Our starting design was an antibody Fv set against an EthD domain-containing protein from Nocardiaceae.

The target sequence: MITLTMLLTKRDDLTDEEFRRYYEERHVPLVARLVKARPVSYVRHHRLDNDLARRLATGRGDTVDKETTAITHITFATRTDAEHLIEAMLEPSVREALAADEGRFIAEGGIRWLTTGDPDDDSPS

The starting heavy and light chains: VH: EVQLVESGGGLVQPGGSLRLSCATSGFTFSRYIMSWVRQAPGKGLVWIGEVSPGGSKTNYTPSLKDQFTISRDNAKNTLYLQMNSLRAEDTAVYYCTREMIYGSDDPDSTTSYWGQGTLVTVSS VL: DIQMTQSPSSLSASVGDRVTITCRASQDIYDYLNWYQQKPGKAPKLLIYYADELASGVPSRFSGSGSGTDFTFTISSLQPEDIATYYCQQDLYLPYTFGQGTKLEIK

A model of the two together, with the target as the first chain:
């Protein structure tokens, strides 16, 4: 399987709860209806307001990520399915609508992308 | 108390330019997407465009993009509309607007606000 | 551009009447539909957002419904202060577009 991962940074002036409500109640339904591709899973992980990561990081001499508000995983069975989603998201009217909606809760430049998965699944068909 | 006050309207000749200002107070200006909307006398509302809270992203009605420029100065809590190459069809009341924030517990964030507008008249 | 068509263009109703205004989008805008009230000589005021959510400070006699392309705005019991022009607006696809307006008068 191949996973597209988004690291999301909220707008500075939103609370984590305001970000989460918009994302889950407005943006996720929009993506589900607007983007024609169908992934295996579409999962959001929202950061928590607790001290667990800070206690561990402090004890190890590591740092805590303070930028990322949420992590989103979109998982596909095949590379071809991931390519179809990319094409669907880049359709001009879709791209423009998604970017405008993202601007309502995500910081300017606040989306960072990476892919993960088994390298054996990342072969061009 | 949220206030949006437009200024800079007036009479201008065809081909002329104007810069409109929207002075804001009573809220944290840098939190909000800001927009311009116009209304010709006796006509409906036409969205002109918007600017992101940080000022780095703008969107326009395509037919107006080459004529109008939206900017903001967060240090002065002021939104601007630069209008160039004005024509008679640009005669309208110009409103500045503040977009709402969804899901906020603050009542002032969960509605939009509009100024009273400033009239621009393009006539020889 | 998304065309927003309101019906009717104007209407008259009596105090206490139920008033209904419809708005149709030229393509699917999901729930990205707002309703504005503009009283004579005043700026527009947001009443309803996201098809059916009441803006802060708006009386509960105002409501919205619909999704996709067909939307309805309702005043459950018309009051004298509701004389206005009402506009729908889509805010999904750029440029955002308004309906042509519905002028509401009291008989």
């Amino acid at each position: 399987m191949i996973t597209l991962t988004m690291l999301l940074t909220k707008r500075d002036d939103l609370t984590d709860e305001e970000f989460r409500r918009y994302y889950e109640e407005r943006h996720v339904p929009l993506v589900a209806r607007l983007v024609k591709a169908r992934p295996v899973s579409y999962v959001r992980h929202h950061r928590l307001d607790n001290d667990l990561a800070r206690r561990l990081a402090t004890g190890r001499g590591d740092t805590v990520d303070k930028e990322t508000t949420a992590i989103t995983h979109i998982t596909f069975a095949t590379r071809t399915d991931a390519e179809h989603l990319i094409e669907a998201m880049l359709e001009p009217s879709v791209r423009e609508a998604l970017a405008a909606d993202e601007g309502r809760f995500i910081a300017e430049g606040g989306i960072r992308w990476l892919t993960t998965g088994d390298p054996d699944d990342d072969s061009p068909s | 108390e949220v206030q949006l006050v437009e200024s800079g309207g007036g009479l201008v000749q065809p081909g002329g330019s104007l810069r409109l200002s929207c002075a804001t107070s009573g809220f944290t200006f840098s939190r909000y997407i800001m927009s311009w909307v116009r209304q010709a006398p006796g006509k409906g509302l036409v969205w002109i465009g918007e600017v992101s809270p940080g000022g780095s992203k703008t969107n326009y009605t395509p037919s107006l993009k080459d004529q109008f420029t939206i900017s903001r100065d967060n240090a002065k809590n002021t939104l601007y509309l630069q209008m160039n190459s004005l024509r008679a069809e640009d005669t309208a009341v110009y409103y500045c607007t503040r977009e709402m924030i969804y899901g906020s517990d603050d009542p002032d964030s969960t509605t939009s606000y509009w100024g009273q507008g400033t009239l621009v008249t393009v006539s020889s | 551009d998304i065309q927003m068509t309101q019906s009717p263009s104007s209407l008259s109703a009596s105090v206490g009447d139920r008033v209904t205004i419809t708005c149709r989008a030229s393509q699917d805008i999901y729930d990205y539909l707002n309703w504005y009230q503009q009283k004579p000589g005043k700026a527009p005021k947001l009443l309803i957002y996201y098809a059916d959510e009441l803006a802060s400070g708006v009386p509960s006699r105002f409501s919205g419904s619909g999704s996709g392309t067909d939307f309805t705005f309702t005043i459950s019991s018309l009051q004298p202060e509701d004389i206005a022009t009402y506009y729908c607006q889509q805010d999904l696809y750029l440029p955002y577009t308004f309906g042509q307006g519905t002028k509401l008068e009291i008989k």

Numbering runs sequentially along each chain and follows no antibody scheme. Every structure and every effect on binding here was computed, not measured.

The Fv lay across a mostly helical surface. Its heavy chain reached the target's loops, with Arg31 at target Asp13 and CDR-H2 at target Glu108, while CDR-H3 met target Arg21, Tyr22 and Arg104. The light chain covered a nonpolar patch around target Leu30, Leu34 and Ala97, and formed salt bridges to target Arg26 and Arg33.

## Step 1: CDR-H3 acids and light-chain phenylalanines

We began with heavy-chain E99L and D105T, together with light-chain Y50F and L92F. The variant ranked far worse than the start, and no reliable pose emerged. Heavy-chain Glu99 and Asp105 had paired with target Arg104 and Arg21, which neutral replacements could not do. Light-chain Tyr50 had rested on target Arg26, and Leu92 on target Leu30 and Ala97. No single substitution could be blamed.

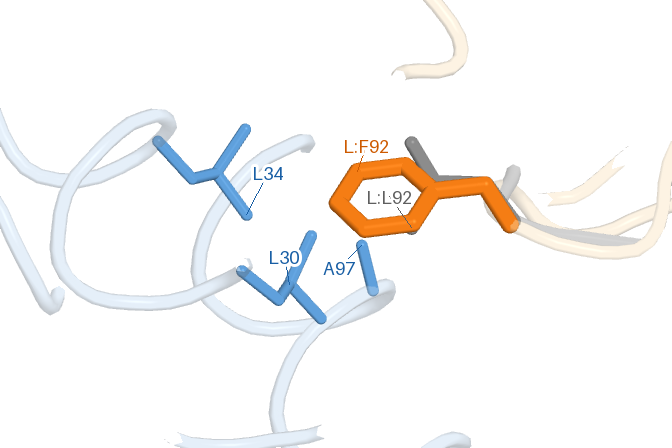
Light-chain L92F is laid onto the earlier pose near target Leu30, Leu34 and Ala97, with the old side chain gray, the new one orange and target residues blue. Throughout, dashed lines are the polar contacts of just the one model drawn; the discussion ignores those that don't recur across predictions.

## Step 2: Heavy-chain 103 and light-chain 30

With heavy-chain G103W and light-chain Y30Q, predicted affinity was much lower, and the complex could not be placed with confidence. Heavy-chain Gly103 had hydrogen-bonded through its backbone to target Arg21, where tryptophan may have been too bulky. Light-chain Tyr30 had covered target Leu30, Arg33 and Leu34, a surface probably less suited to glutamine.

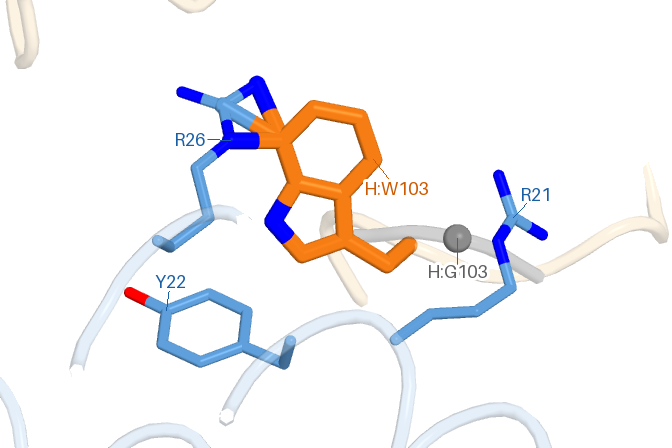
Heavy-chain G103W is shown with target Arg21, Tyr22 and Arg26.

## Step 3: CDR and framework positions

Next came heavy-chain R31Y and S56D with light-chain Y32L and Y49K, which ranked far worse and left the pose uncertain. Heavy-chain Arg31 could no longer pair with target Asp13, and an acid replaced the serine that had bonded to acidic target Glu108. Light-chain Tyr32 had covered target Leu30 and hydrogen-bonded to target Asp101; leucine lacks its ring and hydroxyl. Light-chain Tyr49, in the framework, had made no lasting contact.

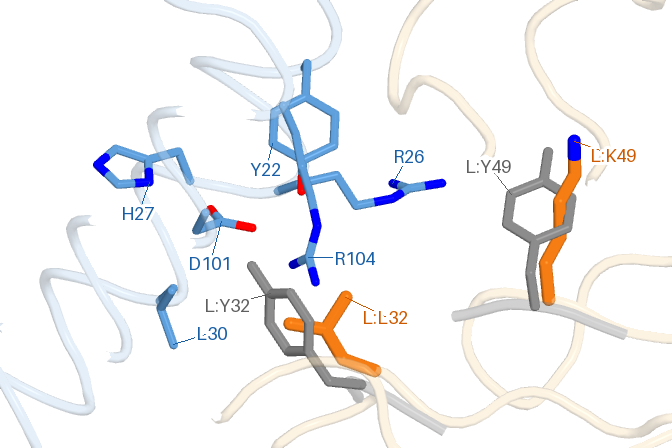
Light-chain Y32L and Y49K are laid onto the earlier pose near target Tyr22, Arg26, Leu30 and Asp101.

## Step 4: CDR-H1, CDR-H3 and CDR-L1

Heavy-chain S30D, R31S and S104G, combined with light-chain Y32T, gave much lower predicted affinity and no dependable pose. The heavy-chain serines had touched the target little or not at all. As in step 3, heavy-chain Arg31 and light-chain Tyr32 were removed together, which suggested that at least one of them mattered.

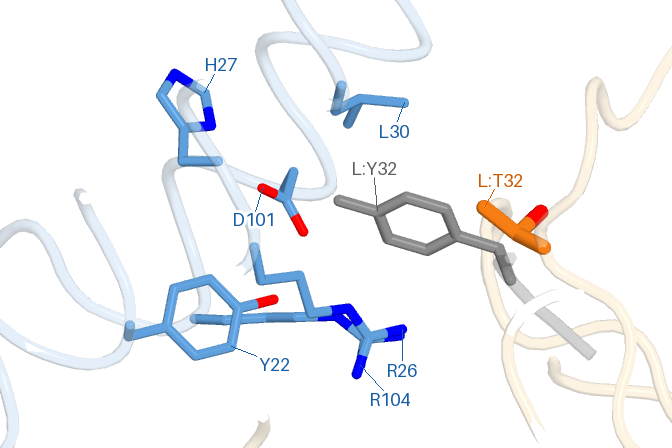
Light-chain Y32T is shown with target Arg26, Leu30, Asp101 and Arg104.

## Step 5: Heavy-chain 30

Heavy-chain S30R alone ranked better and became the running best. The serine had no regular partner, whereas arginine reached target Asp13 and formed a salt bridge. A long, positive side chain plausibly suited this acidic loop. Heavy-chain Ile33 and Pro53 also settled against target Arg11, although heavy-chain Gly54 lost its backbone bond to target Glu108.

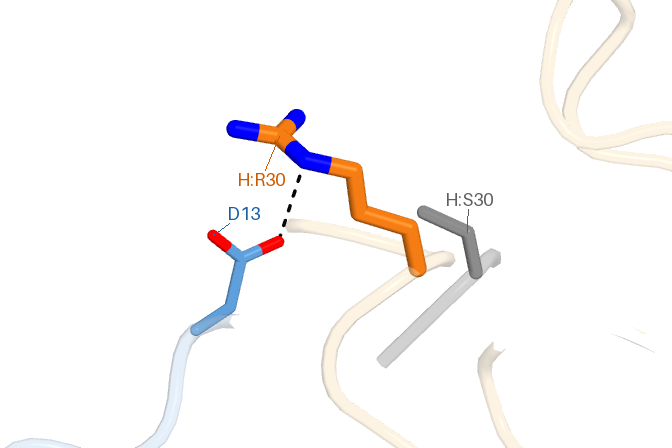
Heavy-chain S30R is shown with target Asp13.

## Step 6: Heavy-chain 54 and light-chain 96

Heavy-chain G54T with light-chain Y96F left predicted affinity about the same, so the running best stayed. Heavy-chain position 54 made no stable contact either way. Light-chain Phe96 gave up the tyrosine's hydrogen bond to target Arg104 and only grazed that residue and target Ala100. The bond was apparently dispensable.

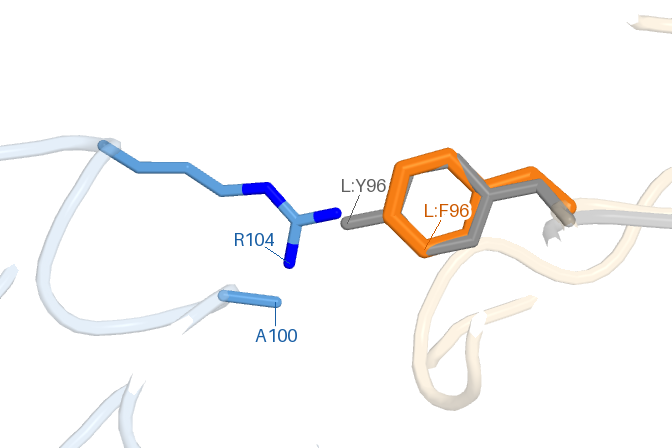
Light-chain Y96F is shown with target Ala100 and Arg104.

## Step 7: Heavy-chain 99 and light-chain 96

Predicted affinity was higher with heavy-chain E99R and light-chain Y96W, and both were carried forward. Light-chain Trp96 traded the hydrogen bond to target Arg104 for packing against target Ala100, a natural partner for a broad ring. Heavy-chain Arg99 lay against target Arg104, replacing a salt bridge with neighbouring like charges, so charge pairing there did not explain the gain. Elsewhere, light-chain Asp31 paired with target Arg26, and light-chain Tyr50 hydrogen-bonded to target Tyr22. Neither substitution could take the credit alone.

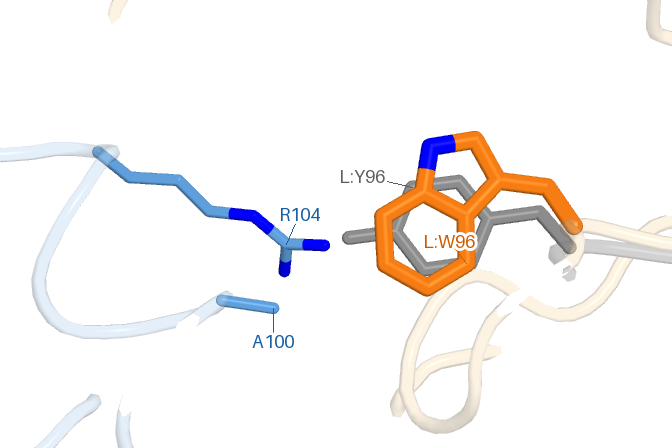
Light-chain Y96W is shown with target Ala100 and Arg104.

## Step 8: Heavy-chain 104

On its own, heavy-chain S104R ranked far worse than the running best. The serine had hydrogen-bonded to target Glu18; arginine made a salt bridge there and reached the backbone of target Asp13. But heavy-chain Asp105 lost its salt bridge to target Arg21, and heavy-chain Ile101 left target Leu14. The larger side chain seemed to win its contacts at the expense of the rest of CDR-H3.

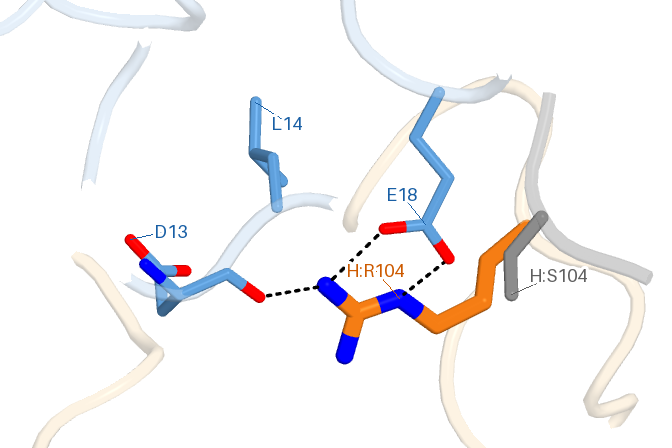
Heavy-chain S104R is shown with target Asp13, Leu14 and Glu18.

## Step 9: Across the heavy-chain loops

The heavy-chain substitutions R30S, S52R, K57R and R99P lowered predicted affinity sharply. In that chain, Ser30 surrendered the salt bridge to target Asp13, and Pro99 lost touch with target Arg104. The arginines at 52 and 57 merely brushed target Glu108, without forming salt bridges. Heavy-chain Arg31 also lost its pairing with target Glu18, so the new charges appeared to offer little in return.

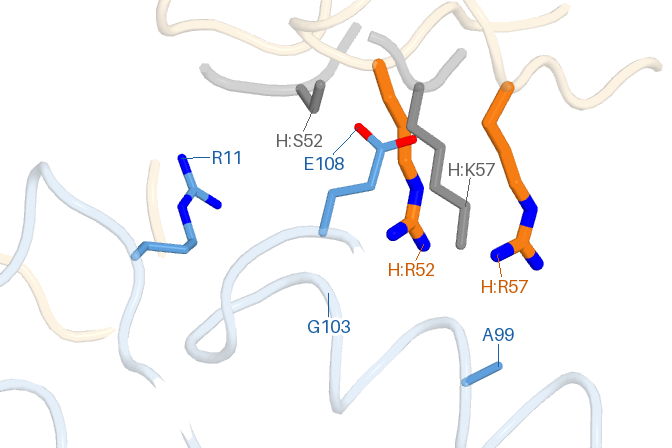
Heavy-chain S52R and K57R are shown with target Arg11, Ala99, Gly103 and Glu108.

## Step 10: Heavy-chain 31 and light-chain 94

Heavy-chain R31Q and light-chain L94F together ranked far worse. Glutamine still touched target Asp13, but lacked the arginine's bond to that residue's backbone and its salt bridge to target Glu18. Light-chain Phe94 leaned on target Ala100, where leucine had met target Glu96. Either change could have been costly, and new hydrogen bonds from CDR-H2 to target Glu108 did not compensate.

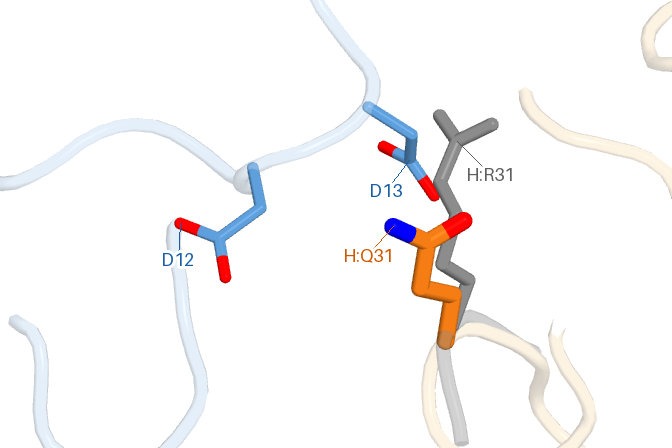
Heavy-chain R31Q is shown near target Asp12 and Asp13, with the old binder laid onto the new pose.

## Step 11: Light-chain 32 and 92

Light-chain Y32F and L92I, both conservative substitutions, gave much lower predicted affinity. Phe32 stayed against target Leu30 and Asp101 but had no hydroxyl to bond to the aspartate. Ile92, branched closer to its backbone than leucine, kept target Ala97 but lost target Leu30. Light-chain Asp28 also parted from target Arg33. This patch seemed sensitive to small chemical differences.

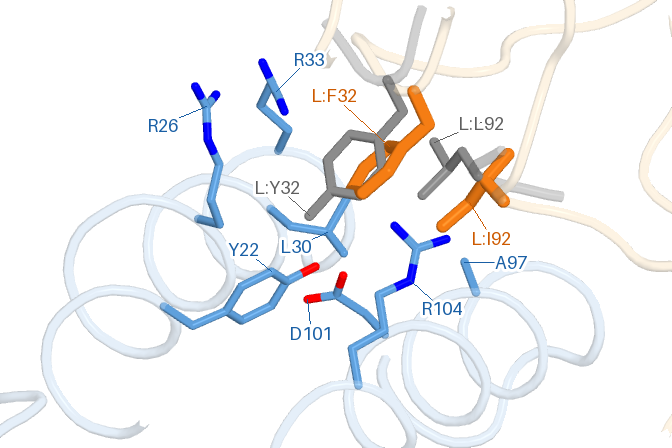
Light-chain Y32F and L92I are shown with target Leu30, Ala97, Asp101 and Arg104.

## Step 12: Heavy-chain 52 and 102

The variant carrying heavy-chain S52W and Y102D ranked far worse. Trp52 found contacts with target Arg11 and Gly103 that serine had lacked. Tyr102 had spanned target Tyr22, Glu25 and Arg26, hydrogen-bonding to the glutamate; aspartate gained a salt bridge to target Arg26 but let go of target Glu25. The ring and hydroxyl may have been worth more than the charge, though the tryptophan could also have been responsible.

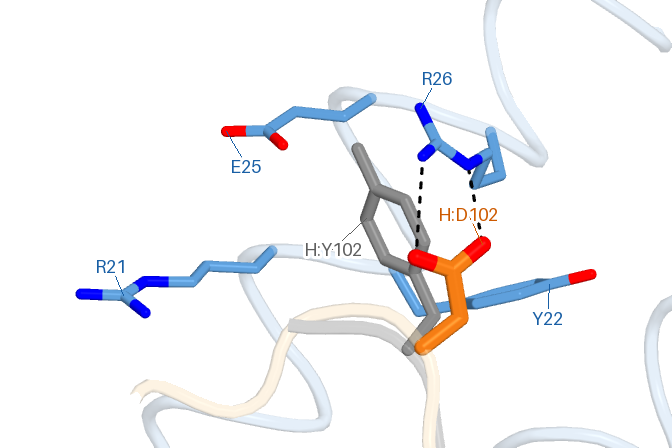
Heavy-chain Y102D is shown with target Arg21, Tyr22, Glu25 and Arg26.

## Step 13: Heavy-chain 105 and light-chain 30

Predicted affinity was far lower with heavy-chain D105A and light-chain Y30D. The alanine could not keep the salt bridge to target Arg21. Light-chain Asp30 formed one with target Arg33, but abandoned target Pro29 and Leu30, which the tyrosine had covered. Moving an acid from one site to the other, and losing a ring along the way, looked like a poor exchange.

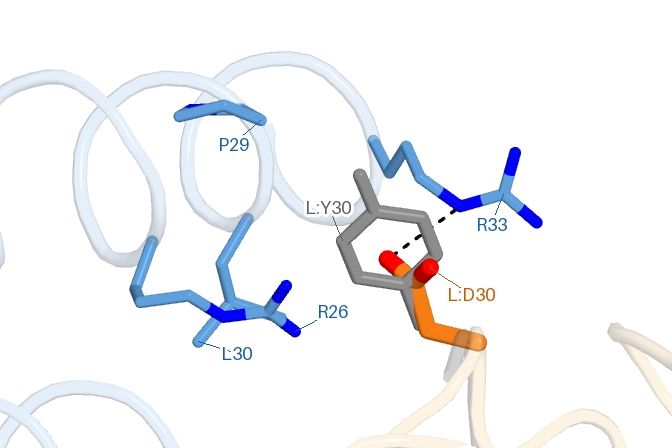
Light-chain Y30D is shown with target Pro29, Leu30 and Arg33.

## Step 14: CDR-H2, CDR-H3 and CDR-L1

Heavy-chain S52H, S56E and D105P with light-chain Y30K ranked far worse. Heavy-chain His52 gained a bond to the backbone of target Gly103, but Glu56 replaced a hydrogen bond to target Glu108 with a like charge, and Pro105 lost the pairing with target Arg21. Light-chain Lys30 lay against target Arg33 and Leu34, leaving target Pro29 and Leu30. Any of these losses could have contributed.

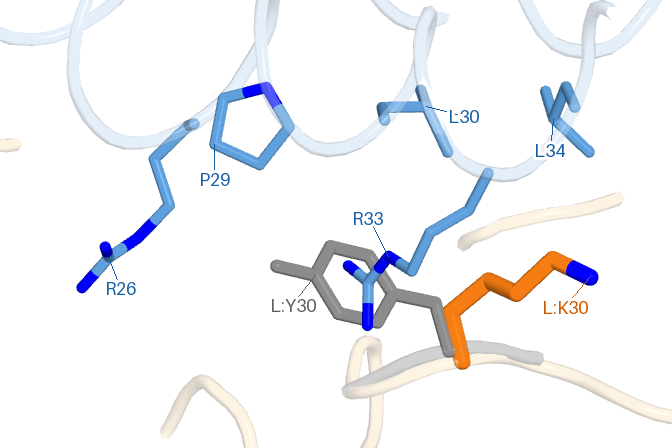
Light-chain Y30K is shown with target Pro29, Leu30, Arg33 and Leu34.

## Step 15: Nonpolar side chains in both chains

Heavy-chain I33F and I101L, with light-chain Y30F and L94P, gave higher predicted affinity and became the running best. Heavy-chain Phe33 added target Gly103 to its contact with target Arg104, while Leu101 touched target Leu14 more lightly than isoleucine had. Light-chain Phe30 still covered target Pro29, Leu30 and Arg33, suggesting that the ring sufficed without a hydroxyl. Light-chain Pro94 kept the contact with target Glu96 and may have stiffened CDR-L3. The gain belonged to the set as a whole.

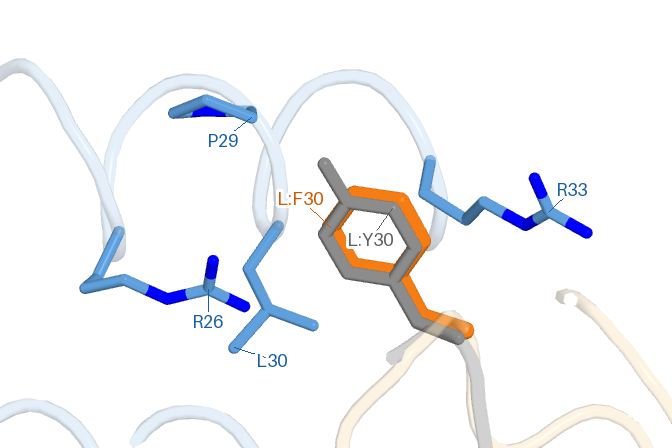
Light-chain Y30F is shown with target Pro29, Leu30 and Arg33.

## Step 16: Light-chain 50

Light-chain Y50F, this time alone, ranked worse. The ring stayed against target Arg26 and touched target Tyr22, but the hydrogen bond to that tyrosine was gone. Across the interface, heavy-chain Arg31 lost bonds to target Arg11, Asp13 and Glu18 and paired with target Asp12. The hydroxyl may have helped hold the whole Fv in register.

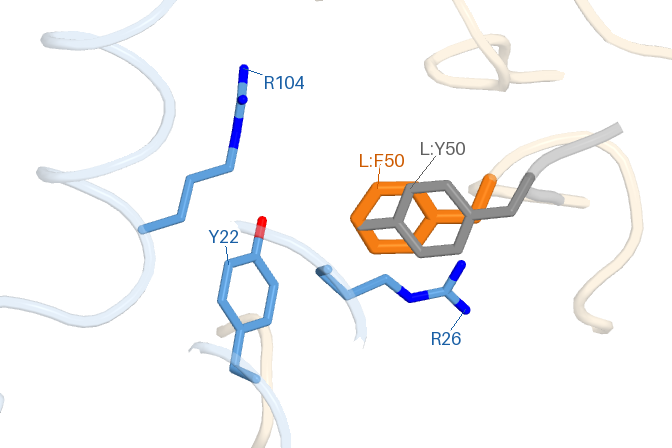
Light-chain Y50F is shown with target Tyr22, Arg26 and Arg104.

## Step 17: Light-chain 94

With light-chain P94V, predicted affinity was far lower. Valine scarcely reached target Glu96, where proline had sat closely. Heavy-chain Arg31 again lost bonds to target Arg11, Asp13 and Glu18, while CDR-H2 gained bonds to target Glu108. The local change hardly explained so large a drop, but a shift in the pose might have. Leucine and proline had both engaged target Glu96; phenylalanine and valine had not done so firmly.

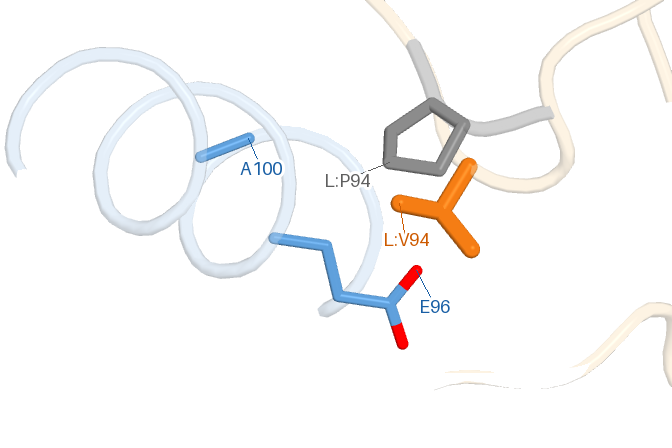
Light-chain P94V is shown with target Glu96 and Ala100.

## The design and its target

The overall best came from step 15. It carried heavy-chain S30R, I33F, E99R and I101L, and light-chain Y30F, L94P and Y96W. It ranked far better than the start, with a confidently predicted interface.

Its sequences: VH: EVQLVESGGGLVQPGGSLRLSCATSGFTFRRYFMSWVRQAPGKGLVWIGEVSPGGSKTNYTPSLKDQFTISRDNAKNTLYLQMNSLRAEDTAVYYCTRRMLYGSDDPDSTTSYWGQGTLVTVSS VL: DIQMTQSPSSLSASVGDRVTITCRASQDIFDYLNWYQQKPGKAPKLLIYYADELASGVPSRFSGSGSGTDFTFTISSLQPEDIATYYCQQDLYPPWTFGQGTKLEIK

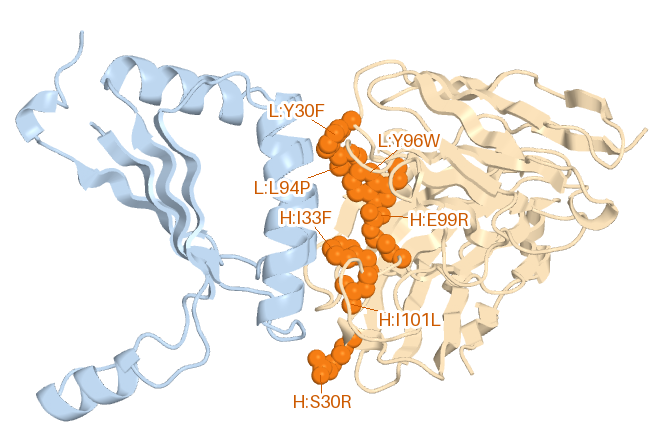
The whole final complex is shown with the target pale blue, the binder pale orange and the side chains that differ from the start as orange spheres.

So what did this target want? On the light chain, the predictions favored an aromatic ring at 30 and leucine at 92 around target Leu30, with tyrosines at 32 and 50 bonding to target Asp101 and Tyr22. Proline at 94 and tryptophan at 96 met target Glu96 and Ala100, while aspartates at 28 and 31 paired with target Arg33 and Arg26.

On the heavy chain, they favored Arg31 between target Asp13 and Glu18, Phe33 against target Gly103 and Arg104, and Ser56 at target Glu108. Heavy-chain Arg30 helped when introduced, although its salt bridge was not evident in the final complex. CDR-H3 did best with Tyr102 across target Tyr22, Glu25 and Arg26, small residues at 103 and 104, and Asp105 facing target Arg21. It did not need an acid at 99.

The clearest things to avoid, each tested alone, were arginine at heavy-chain 104, phenylalanine at light-chain 50 and valine at light-chain 94. More tentatively, since they came in combinations, the predictions disfavored acids at heavy-chain 56 and charged residues in place of the contacting rings. A new salt bridge was not enough when the contacts around it were lost.